# A minibinder against the chemotaxis protein CheW

The target was the purine-binding chemotaxis protein CheW from Bacillota.

Target sequence: MSENTALATVMATDDLSNRFLTFAIEDTIYGISLVNVLEIIGIQSITAVPNIPSHVKGLINLRGKVVPVIDTRLKMNKSERPYDDLTCIIVIDIQDMHIGLIVDSVSEVISVDLNKAAVPPKTYVQENQFLSSVVQRENHTVLNIDLEKFLATDLRPY

Starting binder sequence: QSRSEFLREIAYVLYRLFRNYLSLLSPEEIREVMRKFLKENYDDLDDDEIEEYVEEIYDMFQELFQ

Modelled complex:
């Protein structure tokens, strides 16, 4: 058990660079690197902060940890929607900070062959400068996000 | 985790995330966020205790800008 757990941890870390957690915003499927994902939780009470950008929804208490949460729709300049039982908070670790990303729903983990991943079209890049790659699936496209570009204006250097 | 460490964590998270917005928030608005967060996460503190902790957090918050 412990040997298999240590190997799985090493293999998961190695595999995580090519694995993406997918989630939905409106009709679009996005991906973020599994390397950054700590956990996925449902919506819970958020302590609002007044007079800051609307996409910064506030703070949550996650088992004694203080975690700021960002509404991904609002960060992308999309319409806000009421949260429901499909709404998730993806808790990520980035620049030594835990941040919650509120998304419409979480879907699956996919493996991306980086040698076959498409570069985002220039039209997509102009409208979504945070994209790192585009992956075609059966009936939909997955738009992978560069989290550091996506959150650059919300984070301060350590 | 001691209480002082938890209060310092609140100050640190607010500093890390919201430094760019300091000019948009008055000191009392910042204190109000701390007050609401404490009230939502501690149901056994009275108003005097809440205000004492808010001032402690705010002092720690200000020290981070030094």
């Amino acid at each position: 058990m412990s040997e298999n757990t240590a190997l799985a941890t090493v293999m998961a870390t190695d595999d995580l660079s090519n694995r993406f957690l997918t989630f939905a915003i409106e009709d679009t499927i996005y991906g973020i690197s599994l390397v950054n994902v700590l956990e996925i939780i449902g919506i819970q009470s958020i302590t609002a902060v007044p007079n800051i950008p609307s996409h910064v929804k506030g703070l949550i208490n996650l088992r004694g940890k203080v975690v700021p949460v960002i509404d991904t729709r609002l960060k992308m300049n999309k319409s806000e929607r009421p949260y429901d039982d499909l709404t998730c908070i993806i808790v990520i670790d980035i620049q030594d900070m835990h941040i919650g990303l509120i998304v419409d729903s979480v879907s699956e983990v996919i493996s991306v062959d980086l040698n076959k991943a498409a570069v985002p079209p220039k039209t997509y890049v102009q409208e979504n400068q945070f994209l790192s790659s585009v992956v075609q699936r059966e009936n939909h496209t997955v738009l992978n996000i560069d989290l550091e570009k996506f959150l650059a204006t919300d984070l301060r250097p350590y | 985790q001691s209480r002082s460490e938890f209060l310092r964590e609140i100050a640190y998270v607010l500093y890390r995330l919201f430094r760019n917005y300091l000019s948009l928030l008055s000191p009392e608005e910042i204190r109000e966020v701390m007050r609401k967060f404490l009230k939502e996460n501690y149901d056994d503190l009275d108003d005097d205790e809440i205000e004492e902790y808010v001032e402690e957090i705010y002092d720690m918050f200000q020290e981070l800008f030094q």

All structures, and all judgments of whether binding rose, fell or held steady, were computed rather than measured.

## The first helix and the target's strands

The first mutation was L14A, at a first-helix leucine that grazed target L59. In this variant, the binder's predicted hold was weaker than that of the parent sequence, meaning the best design so far. Alanine made no steady contact and binder F18 lost target V56, suggesting that leucine's bulk supported the nearby hydrophobic packing.

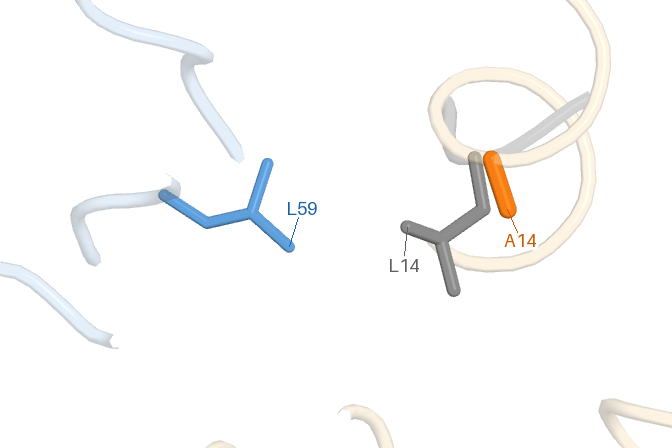
L14A beside target L59, with the old side chain gray, the new one orange and target residues blue. The close-ups each come from a single predicted structure, whose polar contacts are dashed; only those that persist from model to model count as bonds in the text.

E9H replaced a first-helix glutamate that formed a salt bridge with target K65, lay against V66 and hydrogen-bonded to its backbone. Following E9H, the modelled complex was about equally stable, and the parent sequence stayed. Histidine rested against both residues and kept the backbone bond, so the salt bridge seemed dispensable.

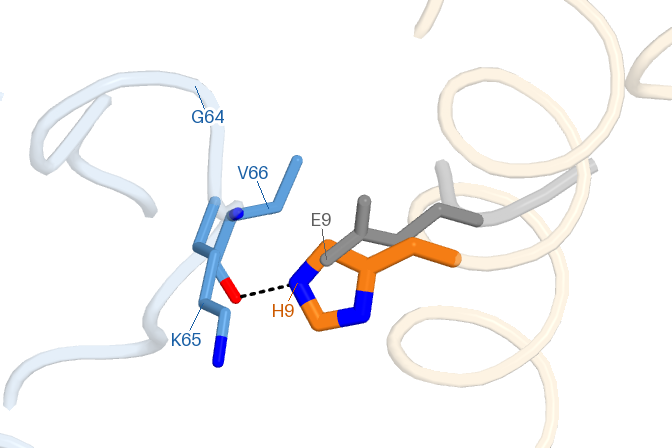
E9H with target G64, K65 and V66.

L14E+R16Q+L17M altered the same helix, where L14 grazed target L59, R16 touched target M97 and bonded to the Q95 backbone, and L17 met target P68. The combination was notable for impairing predicted binding. No reliable binding arrangement emerged, so any explanation was tentative, but a charge beside hydrophobic L59 may have been costly.

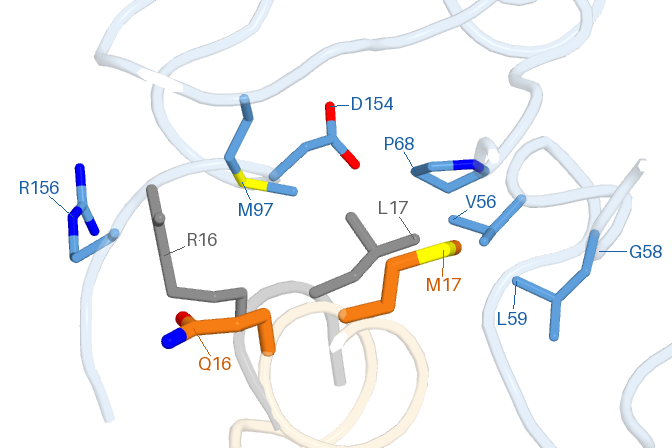
R16Q and L17M near target L59, P68 and M97.

## The connecting loop and the flanking helices

Y21F+L24S+V33F changed a first-helix tyrosine against target I52 and P53, a loop leucine without steady contact, and a second-helix valine against target V49 and P50. With these engineered in, the binder was a looser predicted partner. Binder S24 bonded to target N51 and F33 reached target L59, but binder F37 lost target I60. The larger ring at 33 may have disturbed its neighbours.

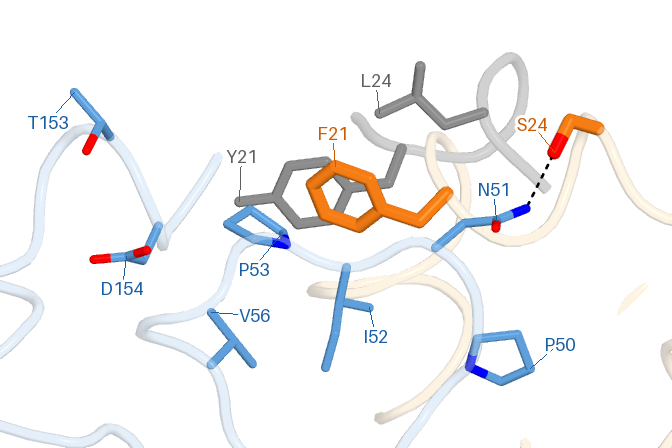
Y21F and L24S near target N51, I52 and P53.

F6L+E9N replaced a first-helix phenylalanine that brushed target G64 and V66, and the glutamate paired with target K65. In this variant, the predicted hold was stronger, and it became the parent sequence. N9 kept the backbone bond to target V66, L6 only skimmed G64, and binder L25 gained target P50. The salt bridge again looked unnecessary, though neither mutation could be credited alone.

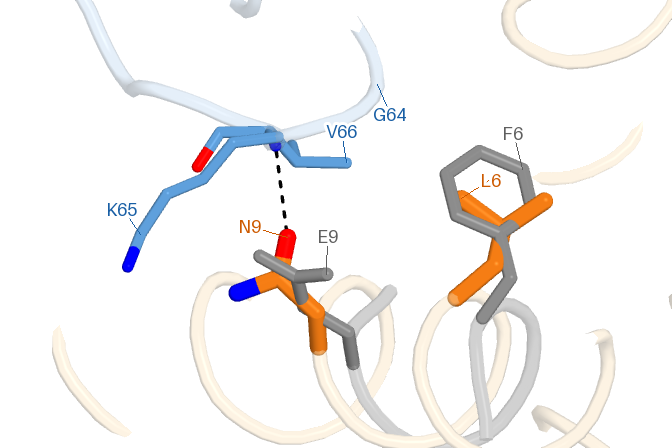
F6L and E9N beside target G64, K65 and V66.

E29K+E40I replaced second-helix glutamates that hydrogen-bonded to target N51 and T47, respectively. Following these mutations, the modelled complex was less stable. K29 made no steady contact and I40 scarcely reached T47. Losing the polar contacts with little in return was a plausible cause.

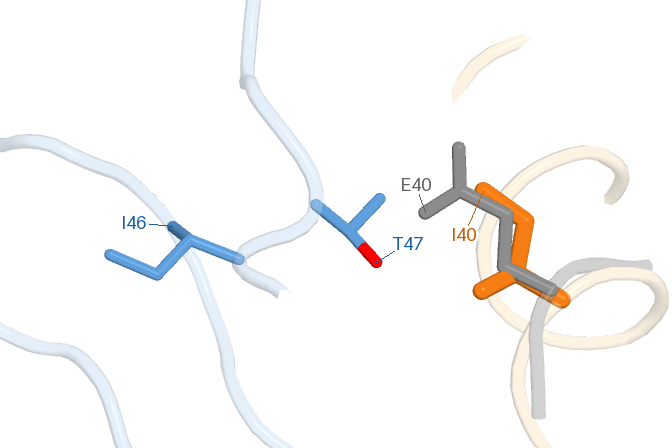
E40I beside target I46 and T47.

R16M+V33M+F37M put methionine in place of the arginine near target M97, the valine on target V49 and P50, and a second-helix phenylalanine spanning target T47, L59, I60, N61 and V66. This set stood out for severely impairing predicted binding. The model could not place the binder with confidence, but flexible methionine may have been a poor substitute for the broad ring of F37.

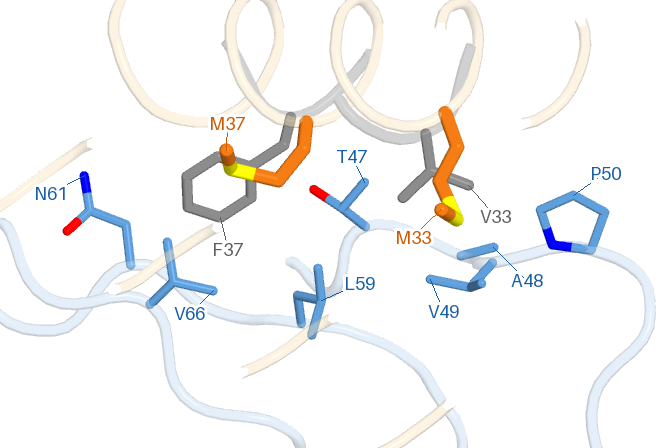
V33M and F37M among target T47, V49, P50, L59 and V66.

## The edges of the interface

Q1L+N20Y changed the N-terminal glutamine, which brushed target G64, and a first-helix asparagine against target R156. Carrying both, the binder was expected to be a looser partner. L1 lay against target G64 and K65, and Y20 stayed on R156, while binder E29 lost its bond to target N51. The added hydrophobic bulk apparently brought little benefit.

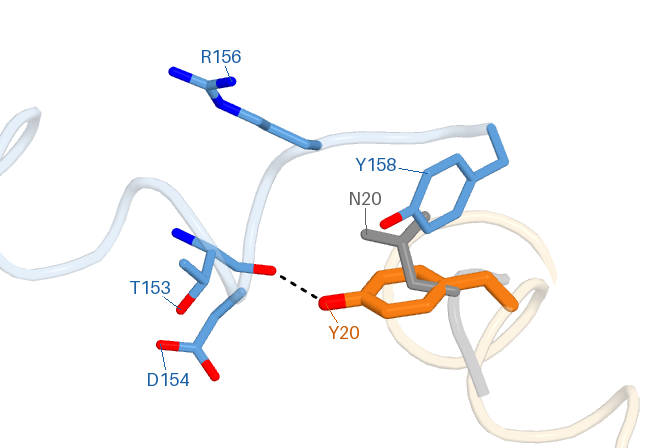
N20Y near target D154, R156 and Y158.

Q1W+E29R+K36D again changed the glutamine near target G64 and the glutamate bonded to target N51, along with a second-helix lysine against target T47. In this variant, the predicted hold was weaker. W1 settled against G64, but R29 had no steady partner and D36 hardly met T47. As with E29K, a positive residue failed to replace the N51 bond, which may have contributed.

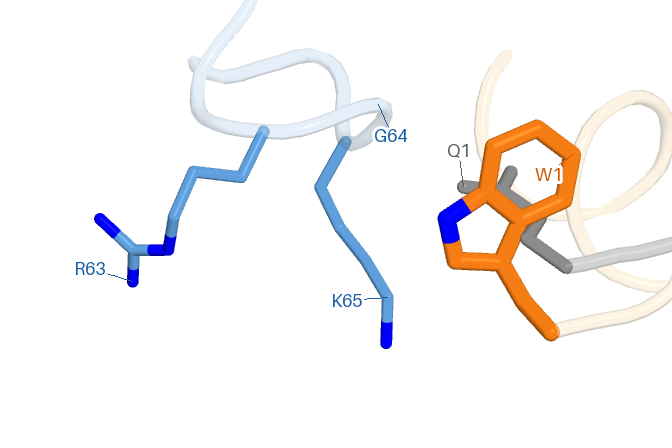
Q1W beside target R63, G64 and K65.

Y42D replaced a loop tyrosine that lightly touched target N61 and G64. Following Y42D, the modelled complex was about equally stable, and the mutation was not kept. Aspartate made no steady contact, suggesting that the ring had contributed little.

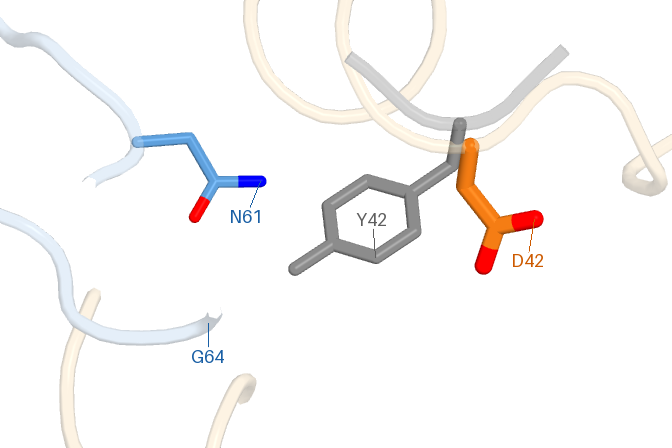
Y42D near target N61 and G64.

L24K+K36N+E40Q altered the loop leucine that lacked steady contact and the lysine and glutamate at target T47. Its interest lay in leaving predicted binding about the same, and the parent sequence stood. K24 remained free, N36 grazed T47 and Q40 preserved the hydrogen bond, so the charges at 36 and 40 appeared inessential.

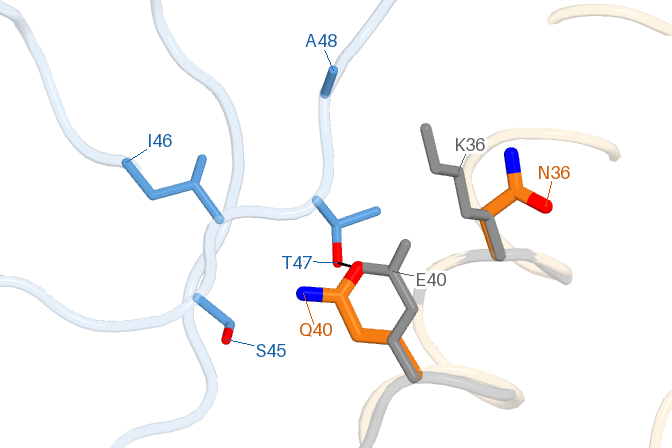
K36N and E40Q beside target S45, I46 and T47.

## The central patch and its surroundings

F37H changed only the phenylalanine spanning target T47, L59, I60, N61 and V66. With histidine engineered in, the binder was a looser predicted partner. H37 lost L59 and I60, and binder N9 no longer lay against target V66. The smaller, more polar ring probably covered this hydrophobic patch less well.

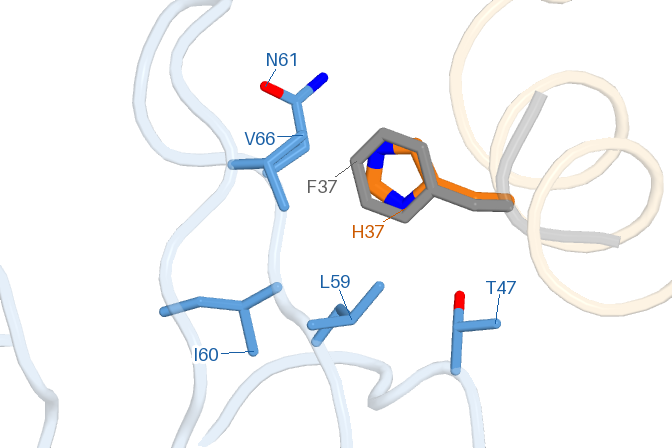
F37H among target T47, L59, I60, N61 and V66.

N20T replaced the asparagine against target R156. In the N20T variant, the predicted hold was stronger, and it became the parent sequence. T20 lay against target D154 instead, and binder Y21 gained both side-by-side contact and a hydrogen bond with D154. Compact, branched threonine may have let the helix sit better against the target's C-terminal segment.

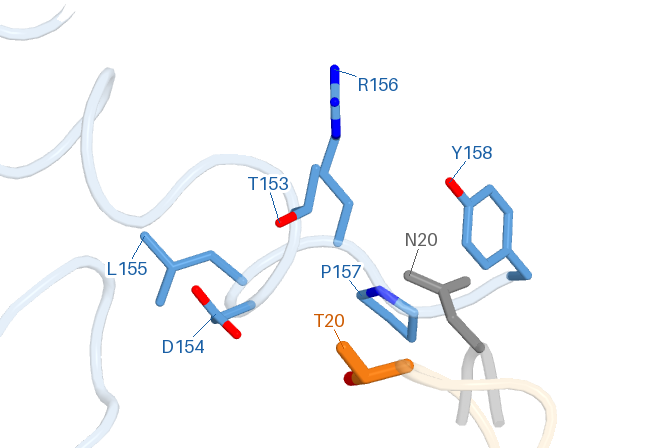
N20T beside target D154, L155 and R156.

L7K+S23A+E40L changed a first-helix leucine without steady contact, a loop serine bonded to the target N51 backbone, and the glutamate bonded to target T47. Following these mutations, the modelled complex was more stable, and all were carried forward. K7 stayed free, A23 brushed target N51 and I52, and L40 rested against target S45. That new contact may have offset the lost hydrogen bonds, but no mutation was tested alone.

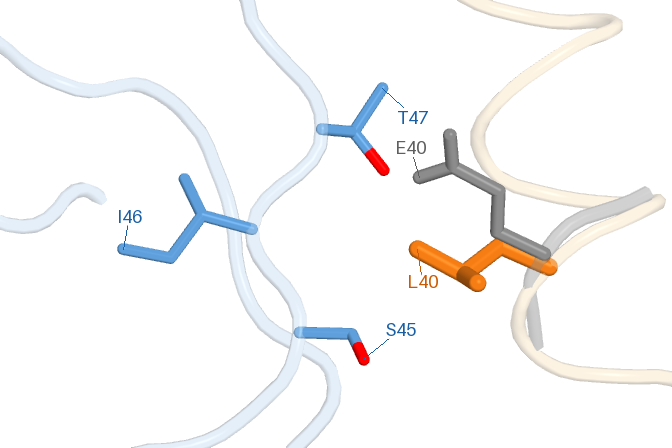
E40L beside target S45, I46 and T47.

## The target's C-terminal segment

T20Q+V33M lengthened the threonine on target D154 and the valine on target V49. The pair was instructive because it greatly impaired predicted binding. Q20 moved to target R156 and M33 reached target P50, while binder L14 lost target L59 and binder R16 lost target L155 and P157. The longer side chains may have unseated the first helix.

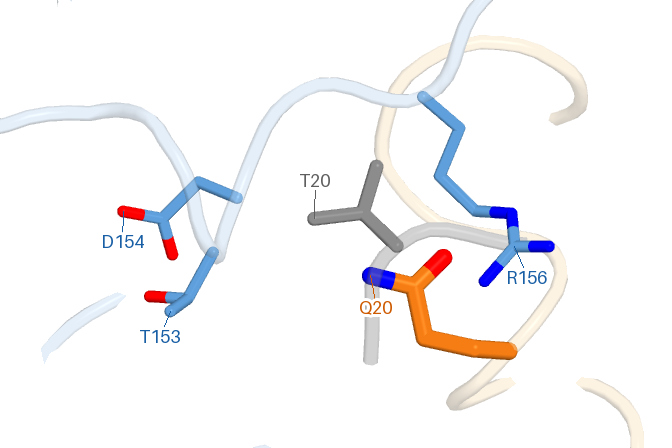
T20Q near target D154 and R156, with the old binder laid onto the new pose.

V13Q+Y21F+F37V altered a first-helix valine on target V66 and P68, the tyrosine against target I52, P53, V56 and D154, and the phenylalanine over target L59. With these engineered in, the binder was a far looser predicted partner. It shifted position: Q13 bonded to the backbone of target G64 and V66, F21 moved toward target P68, I70 and M97, and V37 kept only V66. Weakened hydrophobic anchoring probably allowed the slide.

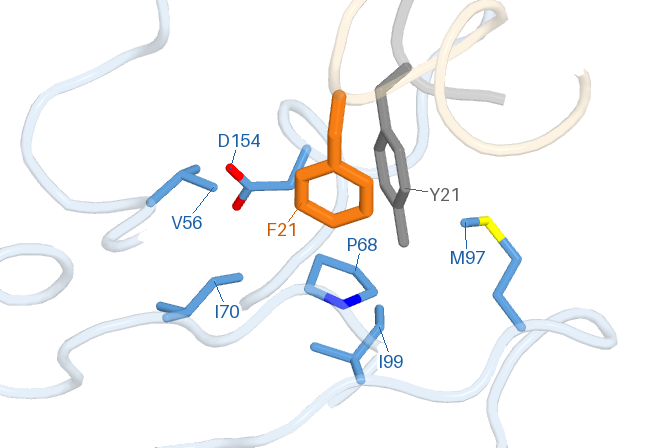
Y21F among target V56, P68, I70 and M97, with the old binder laid onto the new pose.

R19K+Y21F+L22N changed a first-helix arginine that touched target P157 and bonded to the Y158 backbone, the tyrosine bonded to target D154, and a loop leucine against target Y158. In this variant, the predicted hold was weaker. K19 kept only its backbone-to-backbone bond, N22 stayed on Y158, and F21 retained its packing but lacked the hydroxyl needed to bond to D154. The grip on the target's tail seemed to have loosened.

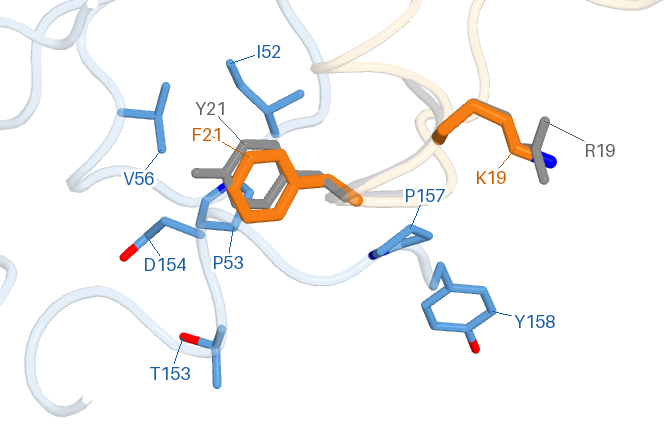
R19K and Y21F near target I52, D154, P157 and Y158.

R19K+L24V+L40V changed that arginine again, with the leucines grazing target N51 and resting on target S45. Following these mutations, the modelled complex was about equally stable, and the parent sequence was retained. K19 held P157 and the backbone-to-backbone bond, the V24 backbone bonded to N51, and V40 only skimmed S45. Lysine's tolerance here suggested that Y21F or L22N had caused the preceding loss.

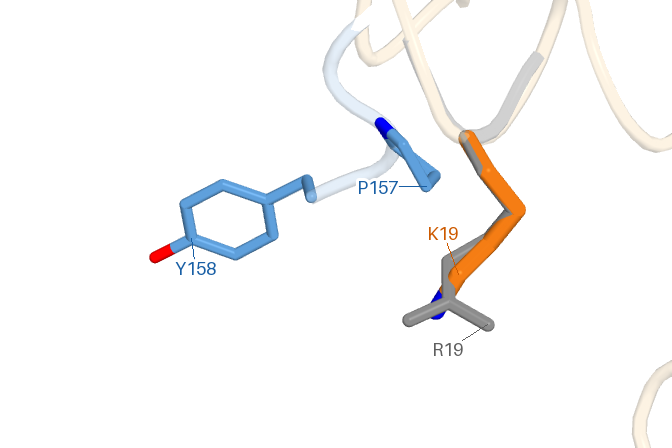
R19K beside target P157 and Y158.

R16F replaced the arginine that lay against target M97 and P157 and bonded to the L155 backbone. It deserved a look because predicted binding hardly moved, and it was not adopted. F16 touched M97, L155 and P157, so nonpolar contact apparently compensated for the hydrogen bond.

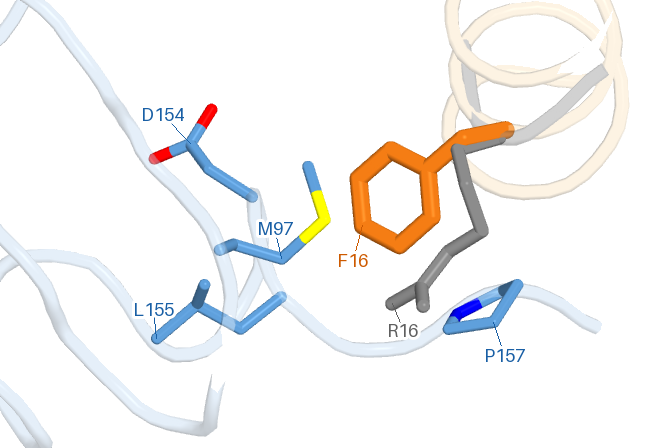
R16F among target M97, L155 and P157.

## What the target favored

The best design carried F6L+L7K+E9N+N20T+S23A+E40L. Its predicted binding was far better than that of the starting sequence, and its interface was modelled with confidence.

Final binder sequence: QSRSELKRNIAYVLYRLFRTYLALLSPEEIREVMRKFLKLNYDDLDDDEIEEYVEEIYDMFQELFQ

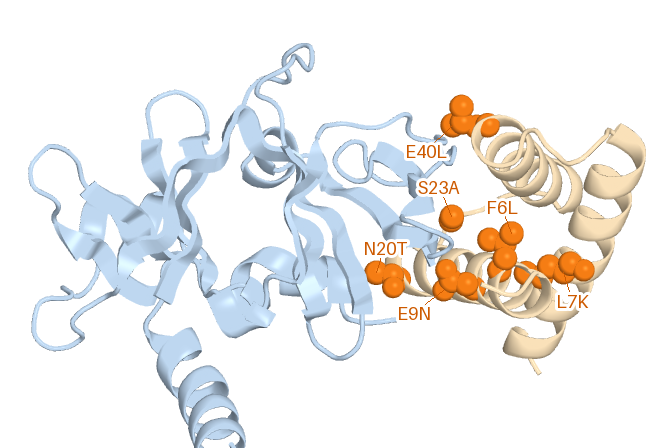
The final complex, with the target pale blue, the binder pale orange and side chains that differ from the start shown as orange spheres.

The predictions favored a hydrophobic center, with binder F37 and L14 over target L59, and binder I10 and V13 against target V66. Around it, they favored a residue at binder position 9 able to bond to the V66 backbone, compact threonine at 20 and tyrosine at 21 against target D154, and small valine at 33 on target V49. Binder position 16 accepted arginine or phenylalanine, while 19, 24, 40 and 42 tolerated some variation.

The predictions disfavored shrinking binder L14 or making F37 smaller and more polar. On weaker evidence, drawn only from combined mutations, they also disfavored larger residues at binder positions 1, 20 and 33, a positive charge at 29, and removal of the Y21 hydroxyl.